# Substitutions in a nanobody against a polymerase beta nucleotidyltransferase domain protein

The target is a polymerase beta nucleotidyltransferase domain-containing protein from the Rhizobium/Agrobacterium group.

Target sequence: MNITDKQLADIRAWAAQNPLITSVQLFGSRVRGTARADSDLDVAIGAGFGEDALQTWIIHKGTWEAELRALTGLVVNVDLYHPTLAAHVRGYVEECGFEVYRQSVTGEKGA

Starting nanobody, numbered sequentially along the chain: QVQLQESGGGLVQAGGSLRLSCAASGNTDRLYVMGWYRQAPGKEREFVAAIIDLGTKAYADSVKGRFTISRDNAKNTVYLQMNSLKPEDTAVYYCASINNNYWGQGTQVTVSS

Predicted structure:
């Protein structure tokens, strides 16, 4: 992967501080190892499981991209990860994704 | 690799209506979340409305009940019907592929009192 261990650790710590974030997964060329130095970092963020996740992602996408850029030094594109609203992003992550963070959910039987 | 072209802007009196269109061309396979933002002079760009390709919509509180977003996936076109326009709706309106960070060049909407 064209992503450093420090970048992964910083992203994980960043996500853990925000209760709105339920998961963070990386995908795209940096995960495949085909990235150029100036390639974007593609990030899929889970923002809950209800339909309100679309609104949450819209409101926060720009801020999350700016914060992740400050942490990683990369241009970041944040997509919505959602089991039903964002089936296309789910497909990309299933094909070639890397999970960085998953919120500990109630009951310790998360999906 | 995606071009977004807005149309339908113009000058309208308060209480009037406009319909904005956004035609997408190029590699349109991944336009999953489309929407509209607006920016008034000296202000930050603000979210107006979004629509996912499966039909779910979101609106800013300031436009709920007055604006309606829709899309025609066969034409790769997104629409914003703006009713009951107010002077505070005056802005440049930008079409966006929100999930991809592609932006149109904007169309001016001016609402006179």
């Amino acid at each position: 992967m064209n992503i450093t261990d420090k970048q992964l650790a910083d992203i994980r710590a960043w996500a853990a501080q925000n209760p709105l974030i339920t998961s963070v997964q990386l995908f795209g060329s940096r995960v495949r190892g085909t990235a150029r130095a100036d390639s974007d970092l593609d990030v899929a963020i889970g923002a809950g499981f209800g339909e309100d996740a679309l609104q949450t992602w819209i409101i926060h996408k720009g801020t999350w991209e700016a914060e992740l850029r400050a942490l990683t030094g990369l241009v970041v594109n944040v997509d919505l990860y959602h089991p039903t609203l964002a089936a296309h992003v789910r497909g990309y992550v299933e094909e070639c994704g890397f999970e960085v963070y998953r919120q500990s959910v109630t009951g310790e039987k998360g999906a | 690799q995606v071009q977004l072209q807005e149309s339908g802007g113009g000058l309208v009196q308060a209480g009037g209506s406009l319909r904005l269109s956004c035609a997408a061309s190029g590699n349109t396979d991944r336009l999953y979340v489309m929407g509209w933002y607006r920016q008034a002079p000296g202000k930050e760009r603000e979210f107006v409305a979004a629509i996912i390709d499966l039909g779910t919509k979101a609106y800013a509180d300031s436009v709920k009940g007055r604006f309606t977003i829709s899309r025609d996936n066969a034409k790769n076109t997104v629409y914003l019907q703006m009713n009951s326009l107010k002077p505070e709706d005056t802005a440049v309106y930008y079409c966006a592929s929100i999930n991809n960070n592609y932006w149109g060049q904007g169309t001016q909407v001016t609402v006179s009192s």

Every structure described here, and every gain, loss or lack of change in binding, is computed rather than measured.

Trial 1. It seems that p.Asp53Arg/p.Tyr59Pro, when placed in the starting nanobody, is inconsequential for predicted binding. In the binder's CDR2, Asp53 hydrogen-bonds to target His88, whereas arginine finds no lasting partner. Position 59 only grazes target Gln55 as either residue. Other contacts shift too, with more lost than gained, so they do not explain the unchanged result. The starting design remains the parent sequence.

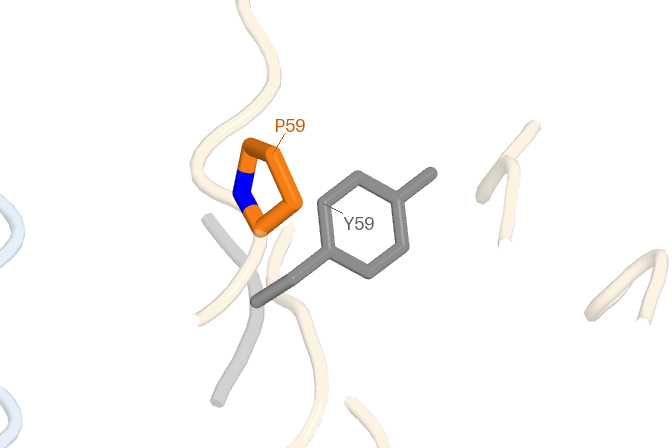
Close-up of p.Tyr59Pro, with no target residue near enough to draw; in close-ups the old side chain is gray, the new one orange and target residues blue. Dashes in these pictures mark polar contacts in a single prediction; the discussion ignores those that don't recur across predictions.

Trial 2. Should the binder carry p.Ile98Asp, its predicted affinity will fall sharply. Ile98 in CDR3 rests against target Trp57 and Lys61, and its backbone hydrogen-bonds to that lysine. The variant has no reliable modelled placement. Despite the nearby positive charge, a short carboxylate is probably a poor replacement for hydrocarbon against a tryptophan ring.

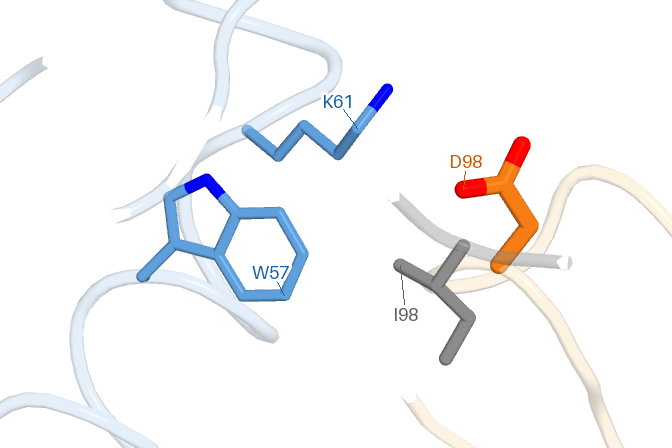
The p.Ile98Asp substitution beside target Trp57 and Lys61.

Trial 3. Here's what p.Tyr59Phe/p.Ile98Arg does to this binder: it greatly lowers predicted affinity. No convincing complex emerges, so only the old contacts offer clues. Binder Tyr59 lies at the fringe, while Ile98 is closely engaged. Arginine at 98 could disturb packing on target Trp57 and repel target Lys61, although its effect is not isolated.

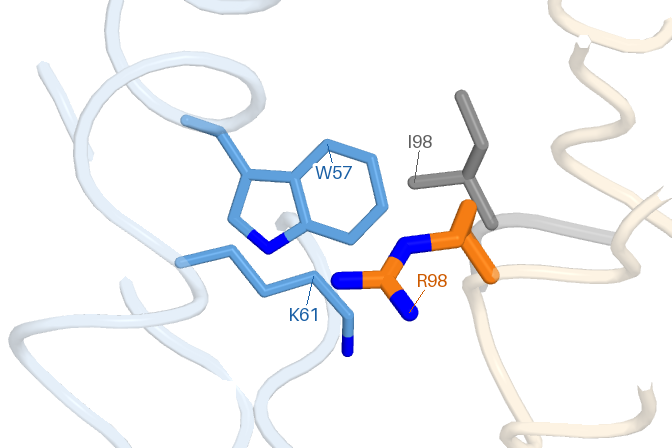
The p.Ile98Arg substitution beside target Trp57 and Lys61.

Trial 4. On the matter of p.Ile52Arg/p.Ile98Phe, predicted binding suffers badly. Ile52 in CDR2 lies against target Leu85, and the variant cannot be placed with any certainty. A charge beside that leucine may be costly, or a rigid ring at binder position 98 may fit poorly against target Trp57 and Lys61. The parent sequence is still the starting one.

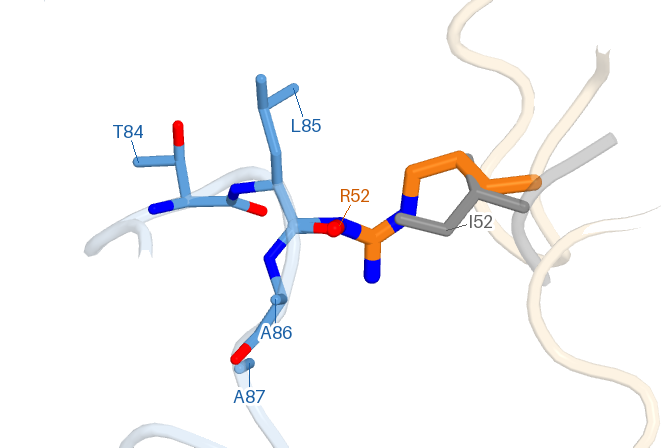
The p.Ile52Arg substitution with target Thr84, Leu85, Ala86 and Ala87.

Trial 5. As the predictions have it, p.Tyr32Gln/p.Asn99Ser is a large gain for binding. Tyr32 in CDR1 leans on target His88 and Tyr92, hydrogen-bonding to the latter. Glutamine instead bonds to target Asp79 and the backbone of Leu80, His88 and Val89, while nestling against Ala86, His88 and Val89. Its amide both donates and accepts hydrogen bonds, which plausibly suits exposed backbone. In CDR3, Asn99 touches target Trp57 and bonds through its backbone to Asn77, whereas Ser99 bonds to target Asp79. Binder Val33 and Ile52 also reach target Leu80. Neither substitution can be credited alone, and both enter the parent sequence.

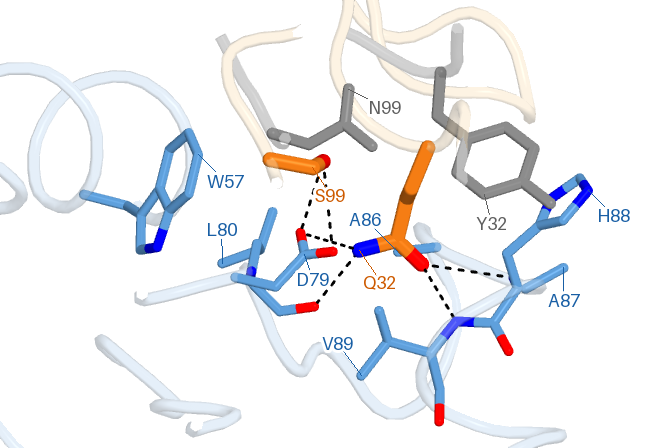
The p.Tyr32Gln/p.Asn99Ser pair with target Trp57, Asp79, Leu80 and Ala86 through Val89.

Trial 6. Variant p.Ser99Asn/p.Asn101His is predicted to behave as a weaker binder. In CDR3, Asn99 keeps the bond to target Asp79 and regains Trp57, while His101 keeps the bond to target Glu65 and leans on Lys61. However, binder Gln32 loses its bond to target Asp79, and binder Val33 and Ile52 leave target Leu80. These losses may outweigh the local gains, and the pair is dropped.

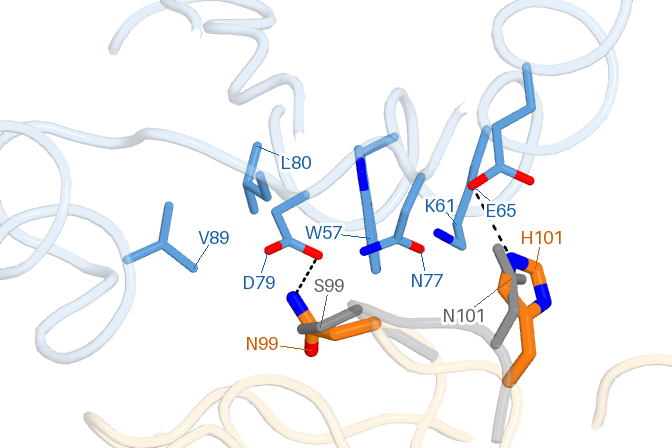
The p.Ser99Asn/p.Asn101His pair with target residues including Trp57, Lys61, Glu65 and Asp79.

Trial 7. It seems that p.Ile52Leu, when placed in the parent sequence, is favorable to predicted binding. Both isomers touch target Leu54, Leu80, Leu85 and Ala86, and binder Val33 actually loses contact with target Leu80, so the contacts alone do not explain the gain. Leucine branches farther from the backbone and may fit this hydrophobic patch more comfortably. Leu52 is carried forward.

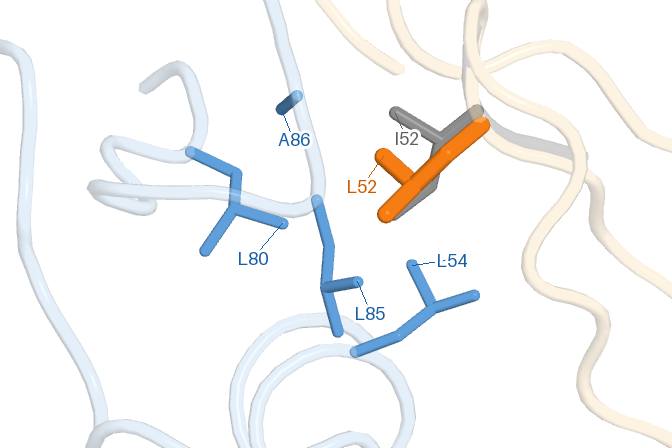
The p.Ile52Leu substitution among target Leu54, Leu80, Leu85 and Ala86.

Trial 8. Should the binder carry p.Asn101Ser, its predicted affinity will hold roughly steady. Asn101 hydrogen-bonds to target Glu65 and Asn77, while the shorter serine merely brushes Lys61 and Asn77. The backbone of binder Ser99 gains a bond to target Asn77, which may compensate. Alternatively, the lost bonds may be worth little more than bonds to water. Asn101 stays.

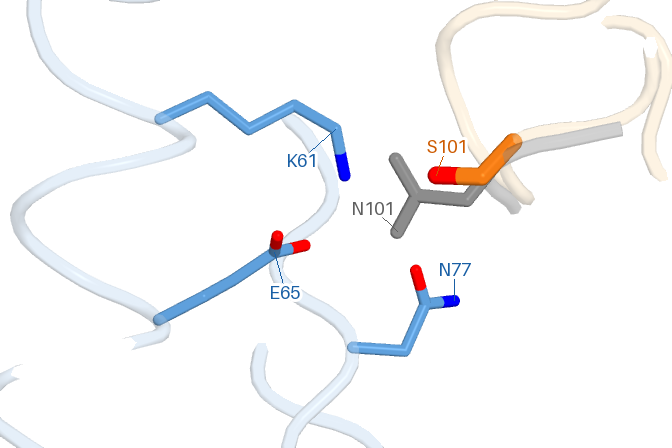
The p.Asn101Ser substitution near target Lys61, Glu65 and Asn77.

Trial 9. Here's what p.Ala50Gln/p.Leu52Arg does to this binder: it lowers predicted affinity steeply. In CDR2, Ala50 sits against target Ile58 and Leu52 occupies the target's leucine patch. The variant yields no trustworthy arrangement. Both substitutions bring longer, polar side chains to nonpolar surfaces, so crowding or the cost of shedding water could be responsible at either site.

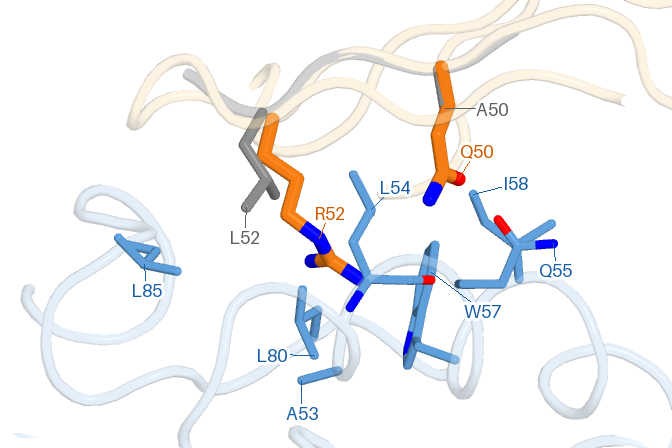
The p.Ala50Gln/p.Leu52Arg variant laid onto the earlier design's pose, with target residues including Leu54, Ile58, Leu80 and Leu85.

Trial 10. On the matter of p.Val33Ile/p.Ile98Leu, predicted binding is essentially unaffected. In CDR1, Ile33 keeps valine's contact with target Trp57 and adds Leu80. Leu98 reproduces isoleucine's contacts with target Trp57 and Lys61. A hydrogen bond to that lysine is lost from the backbone of binder Ser99 and gained by binder Asn101. These conservative swaps appear tolerated together, but the parent sequence stays as it is.

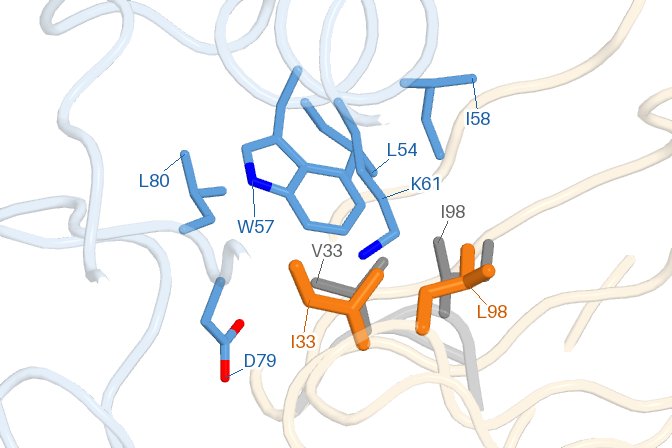
The p.Val33Ile/p.Ile98Leu pair with target residues including Trp57, Lys61 and Leu80.

Trial 11. As the predictions have it, p.Leu52Gln/p.Lys57Tyr is a heavy loss for binding. The complex can no longer be modelled dependably. Binder Lys57, in CDR2, only skims target Leu54, whereas Leu52 is surrounded by nonpolar partners. A polar amide at 52 is therefore the likelier cause, though the bulky tyrosine may contribute.

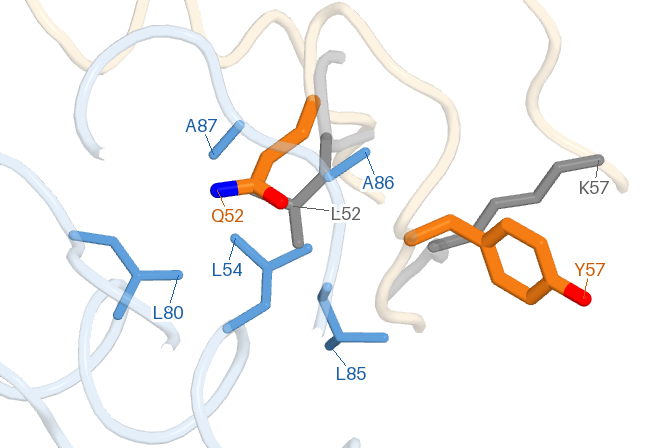
The p.Leu52Gln/p.Lys57Tyr pair with target Leu54, Leu80, Leu85, Ala86 and Ala87.

Trial 12. Variant p.Arg30Asn/p.Ile98Leu is predicted to behave as an improved binder. Arg30 in CDR1 lies against target Phe27 and Tyr92 and forms a salt bridge with Asp42. Asparagine keeps Tyr92 and trades the rest for contact with target His88 and a hydrogen bond to Asp79. Leu98 preserves isoleucine's contacts, and the bond to target Lys61 shifts as in trial 10. That earlier neutral result points toward Asn30 as the source of the gain without proving it. Both substitutions join the parent sequence.

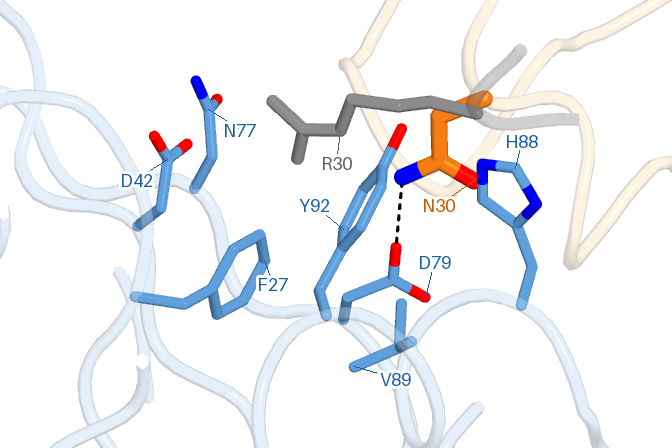
The p.Arg30Asn substitution with target residues including Phe27, Asp42, Asp79, His88 and Tyr92.

Trial 13. It seems that p.Asn30Asp/p.Thr56Gln, when placed in the parent sequence, is unfavorable to predicted binding. Asp30 retains target Tyr92 but loses His88 and the bond to Asp79. Aspartate has nearly the shape of asparagine, yet lacks its hydrogen-bond donor and probably repels Asp79. In CDR2, Gln56 keeps threonine's contact with target Glu51 and adds Leu85, but its separate effect is unknown.

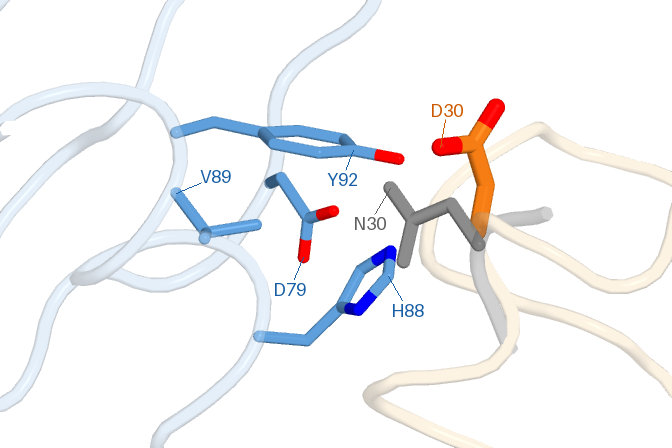
The p.Asn30Asp substitution near target Asp79, His88, Val89 and Tyr92.

Trial 14. Should the binder carry p.Val33Ile/p.Ser99Asn, its predicted affinity will fall. Ile33 again reaches target Leu80, and Asn99 adds packing against target Trp57 and Asp79 while keeping the Asp79 bond. Nearby, binder Leu98 stops packing against target Lys61, and binder Asn101 loses its bond to target Glu65. Together with trial 6, this suggests that a larger residue at 99 unsettles other contacts, although neither trial tests it alone.

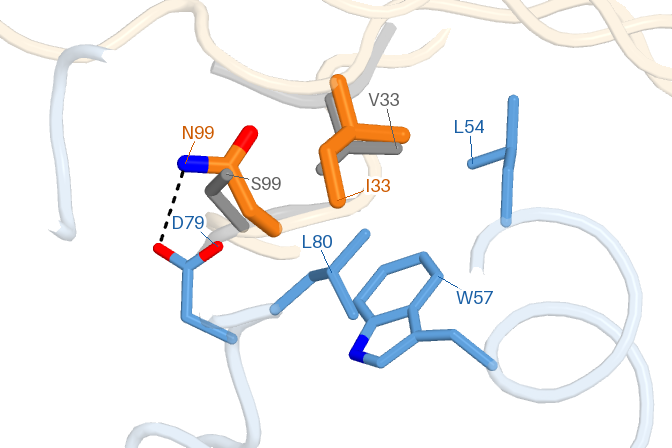
The p.Val33Ile/p.Ser99Asn pair with target Leu54, Trp57, Asp79 and Leu80.

Trial 15. Here's what p.Thr56Leu/p.Asn101Glu does to this binder: it lowers predicted affinity by a wide margin. Leu56 keeps target Glu51 and adds target Leu54. Asn101 bonds to target Lys61, Glu65 and Asn77, whereas glutamate forms a salt bridge with Lys61 but sits close to the negative Glu65. Binder Leu98 also loses its hold on target Lys61, and binder Asn30 its bond to target Asp79. Repulsion and these losses plausibly outweigh the new salt bridge.

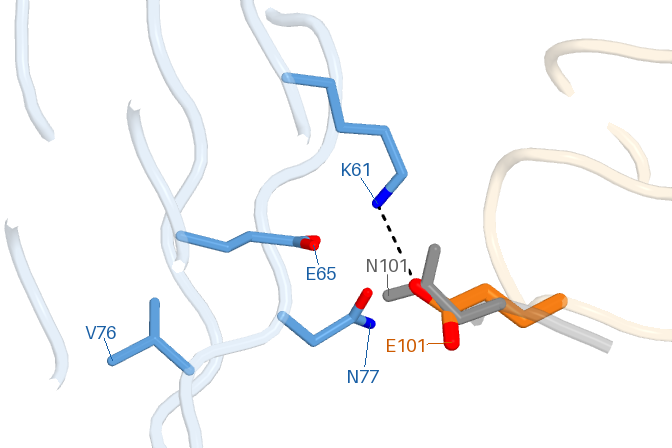
The p.Asn101Glu substitution with target Lys61, Glu65, Val76 and Asn77.

Trial 16. On the matter of p.Val33Arg/p.Ser99Gly, predicted binding suffers severely. The variant has no credible bound position. Arginine puts a long, charged side chain where valine meets target Trp57, while glycine removes the hydroxyl available to target Asp79 and may loosen CDR3. Either change could account for the result.

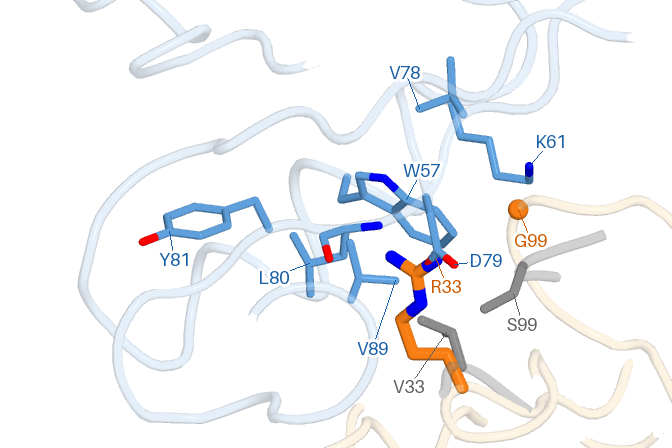
The p.Val33Arg/p.Ser99Gly variant laid onto the earlier design's pose, with target residues including Trp57, Asp79 and Leu80.

Trial 17. As the predictions have it, p.Asn30Arg/p.Leu52Ile is a loss for binding. Both substitutions restore starting residues. Arg30 forms salt bridges with target Asp42 and Asp79 but gives up His88, which also loses its bond to the backbone of binder Asp29. Ile52 keeps the target's leucine patch and adds Ala86. The contacts look richer, so they explain the decline poorly. Trial 7 favors leucine at 52, leaving the share of Arg30 uncertain.

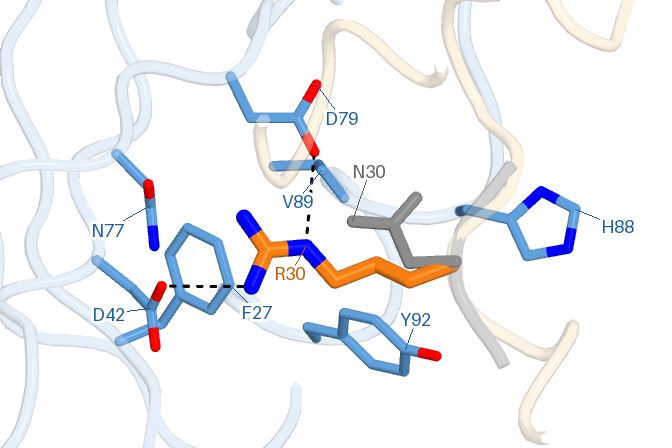
The p.Asn30Arg substitution with target residues including Phe27, Asp42, Asp79, His88 and Tyr92.

Trial 18. Variant p.Leu98Ala/p.Asn101Lys is predicted to behave as a compromised binder. Ala98, presumably too short, loses leucine's contacts with target Trp57 and Lys61. Lys101 exchanges asparagine's hydrogen bonds for glancing contact with target Asp40 and Asn77. Binder Asn30 and Gln32 also lose their bonds to target Asp79, suggesting that changes in CDR3 can carry through to CDR1. Neither substitution is kept.

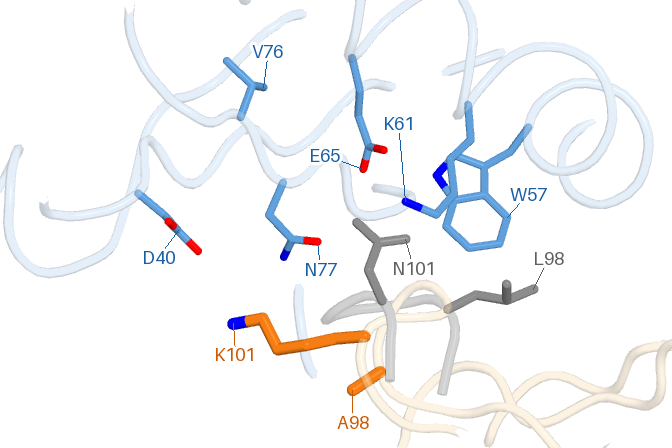
The p.Leu98Ala/p.Asn101Lys pair with target residues including Asp40, Trp57, Lys61, Glu65 and Asn77.

The best design overall comes from trial 12 and carries p.Arg30Asn/p.Tyr32Gln/p.Ile52Leu/p.Ile98Leu/p.Asn99Ser. It is predicted to bind far better than the starting nanobody, and its interface is modelled with confidence.

Final sequence: QVQLQESGGGLVQAGGSLRLSCAASGNTDNLQVMGWYRQAPGKEREFVAAILDLGTKAYADSVKGRFTISRDNAKNTVYLQMNSLKPEDTAVYYCASLSNNYWGQGTQVTVSS

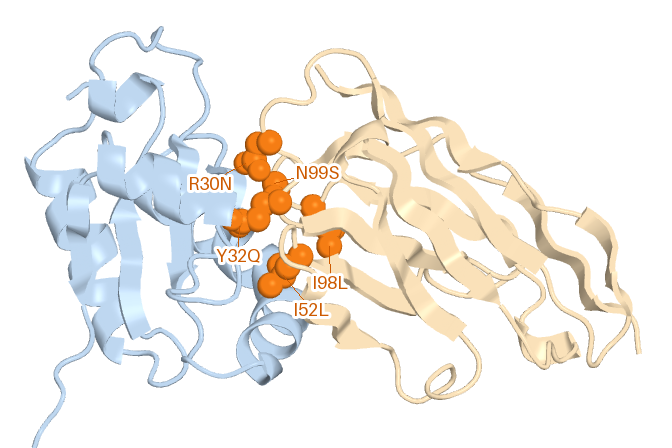
The whole final complex, with the target pale blue, the binder pale orange and side chains that differ from the start as orange spheres.

Against this target, the predictions favor neutral hydrogen-bonding side chains around target Asp79. Binder Asn30, Gln32 and Ser99 all bond to it, and Gln32 also engages the target backbone at Leu80, His88 and Val89. Beside this polar center, they favor aliphatic side chains: binder Leu52 on target Leu54, Leu80 and Leu85, leucine or isoleucine at 98 on target Trp57 and Lys61, and valine or isoleucine at 33 on target Trp57. Binder Phe47 and Ala50 cover target Ile58. At binder position 101, near the opposite charges of target Lys61 and Glu65, neutral asparagine and serine serve about equally.

The predictions disfavor variants with charged or polar residues at binder positions 33, 50, 52 and 98, alanine at 98, aspartate at 30, a charge at 101, or asparagine or glycine in place of Ser99. Apart from aspartate at 98, these warnings rest on paired substitutions and remain inferences. An added salt bridge or extra packing is no assurance of better predicted binding, particularly when contacts elsewhere in the interface are lost.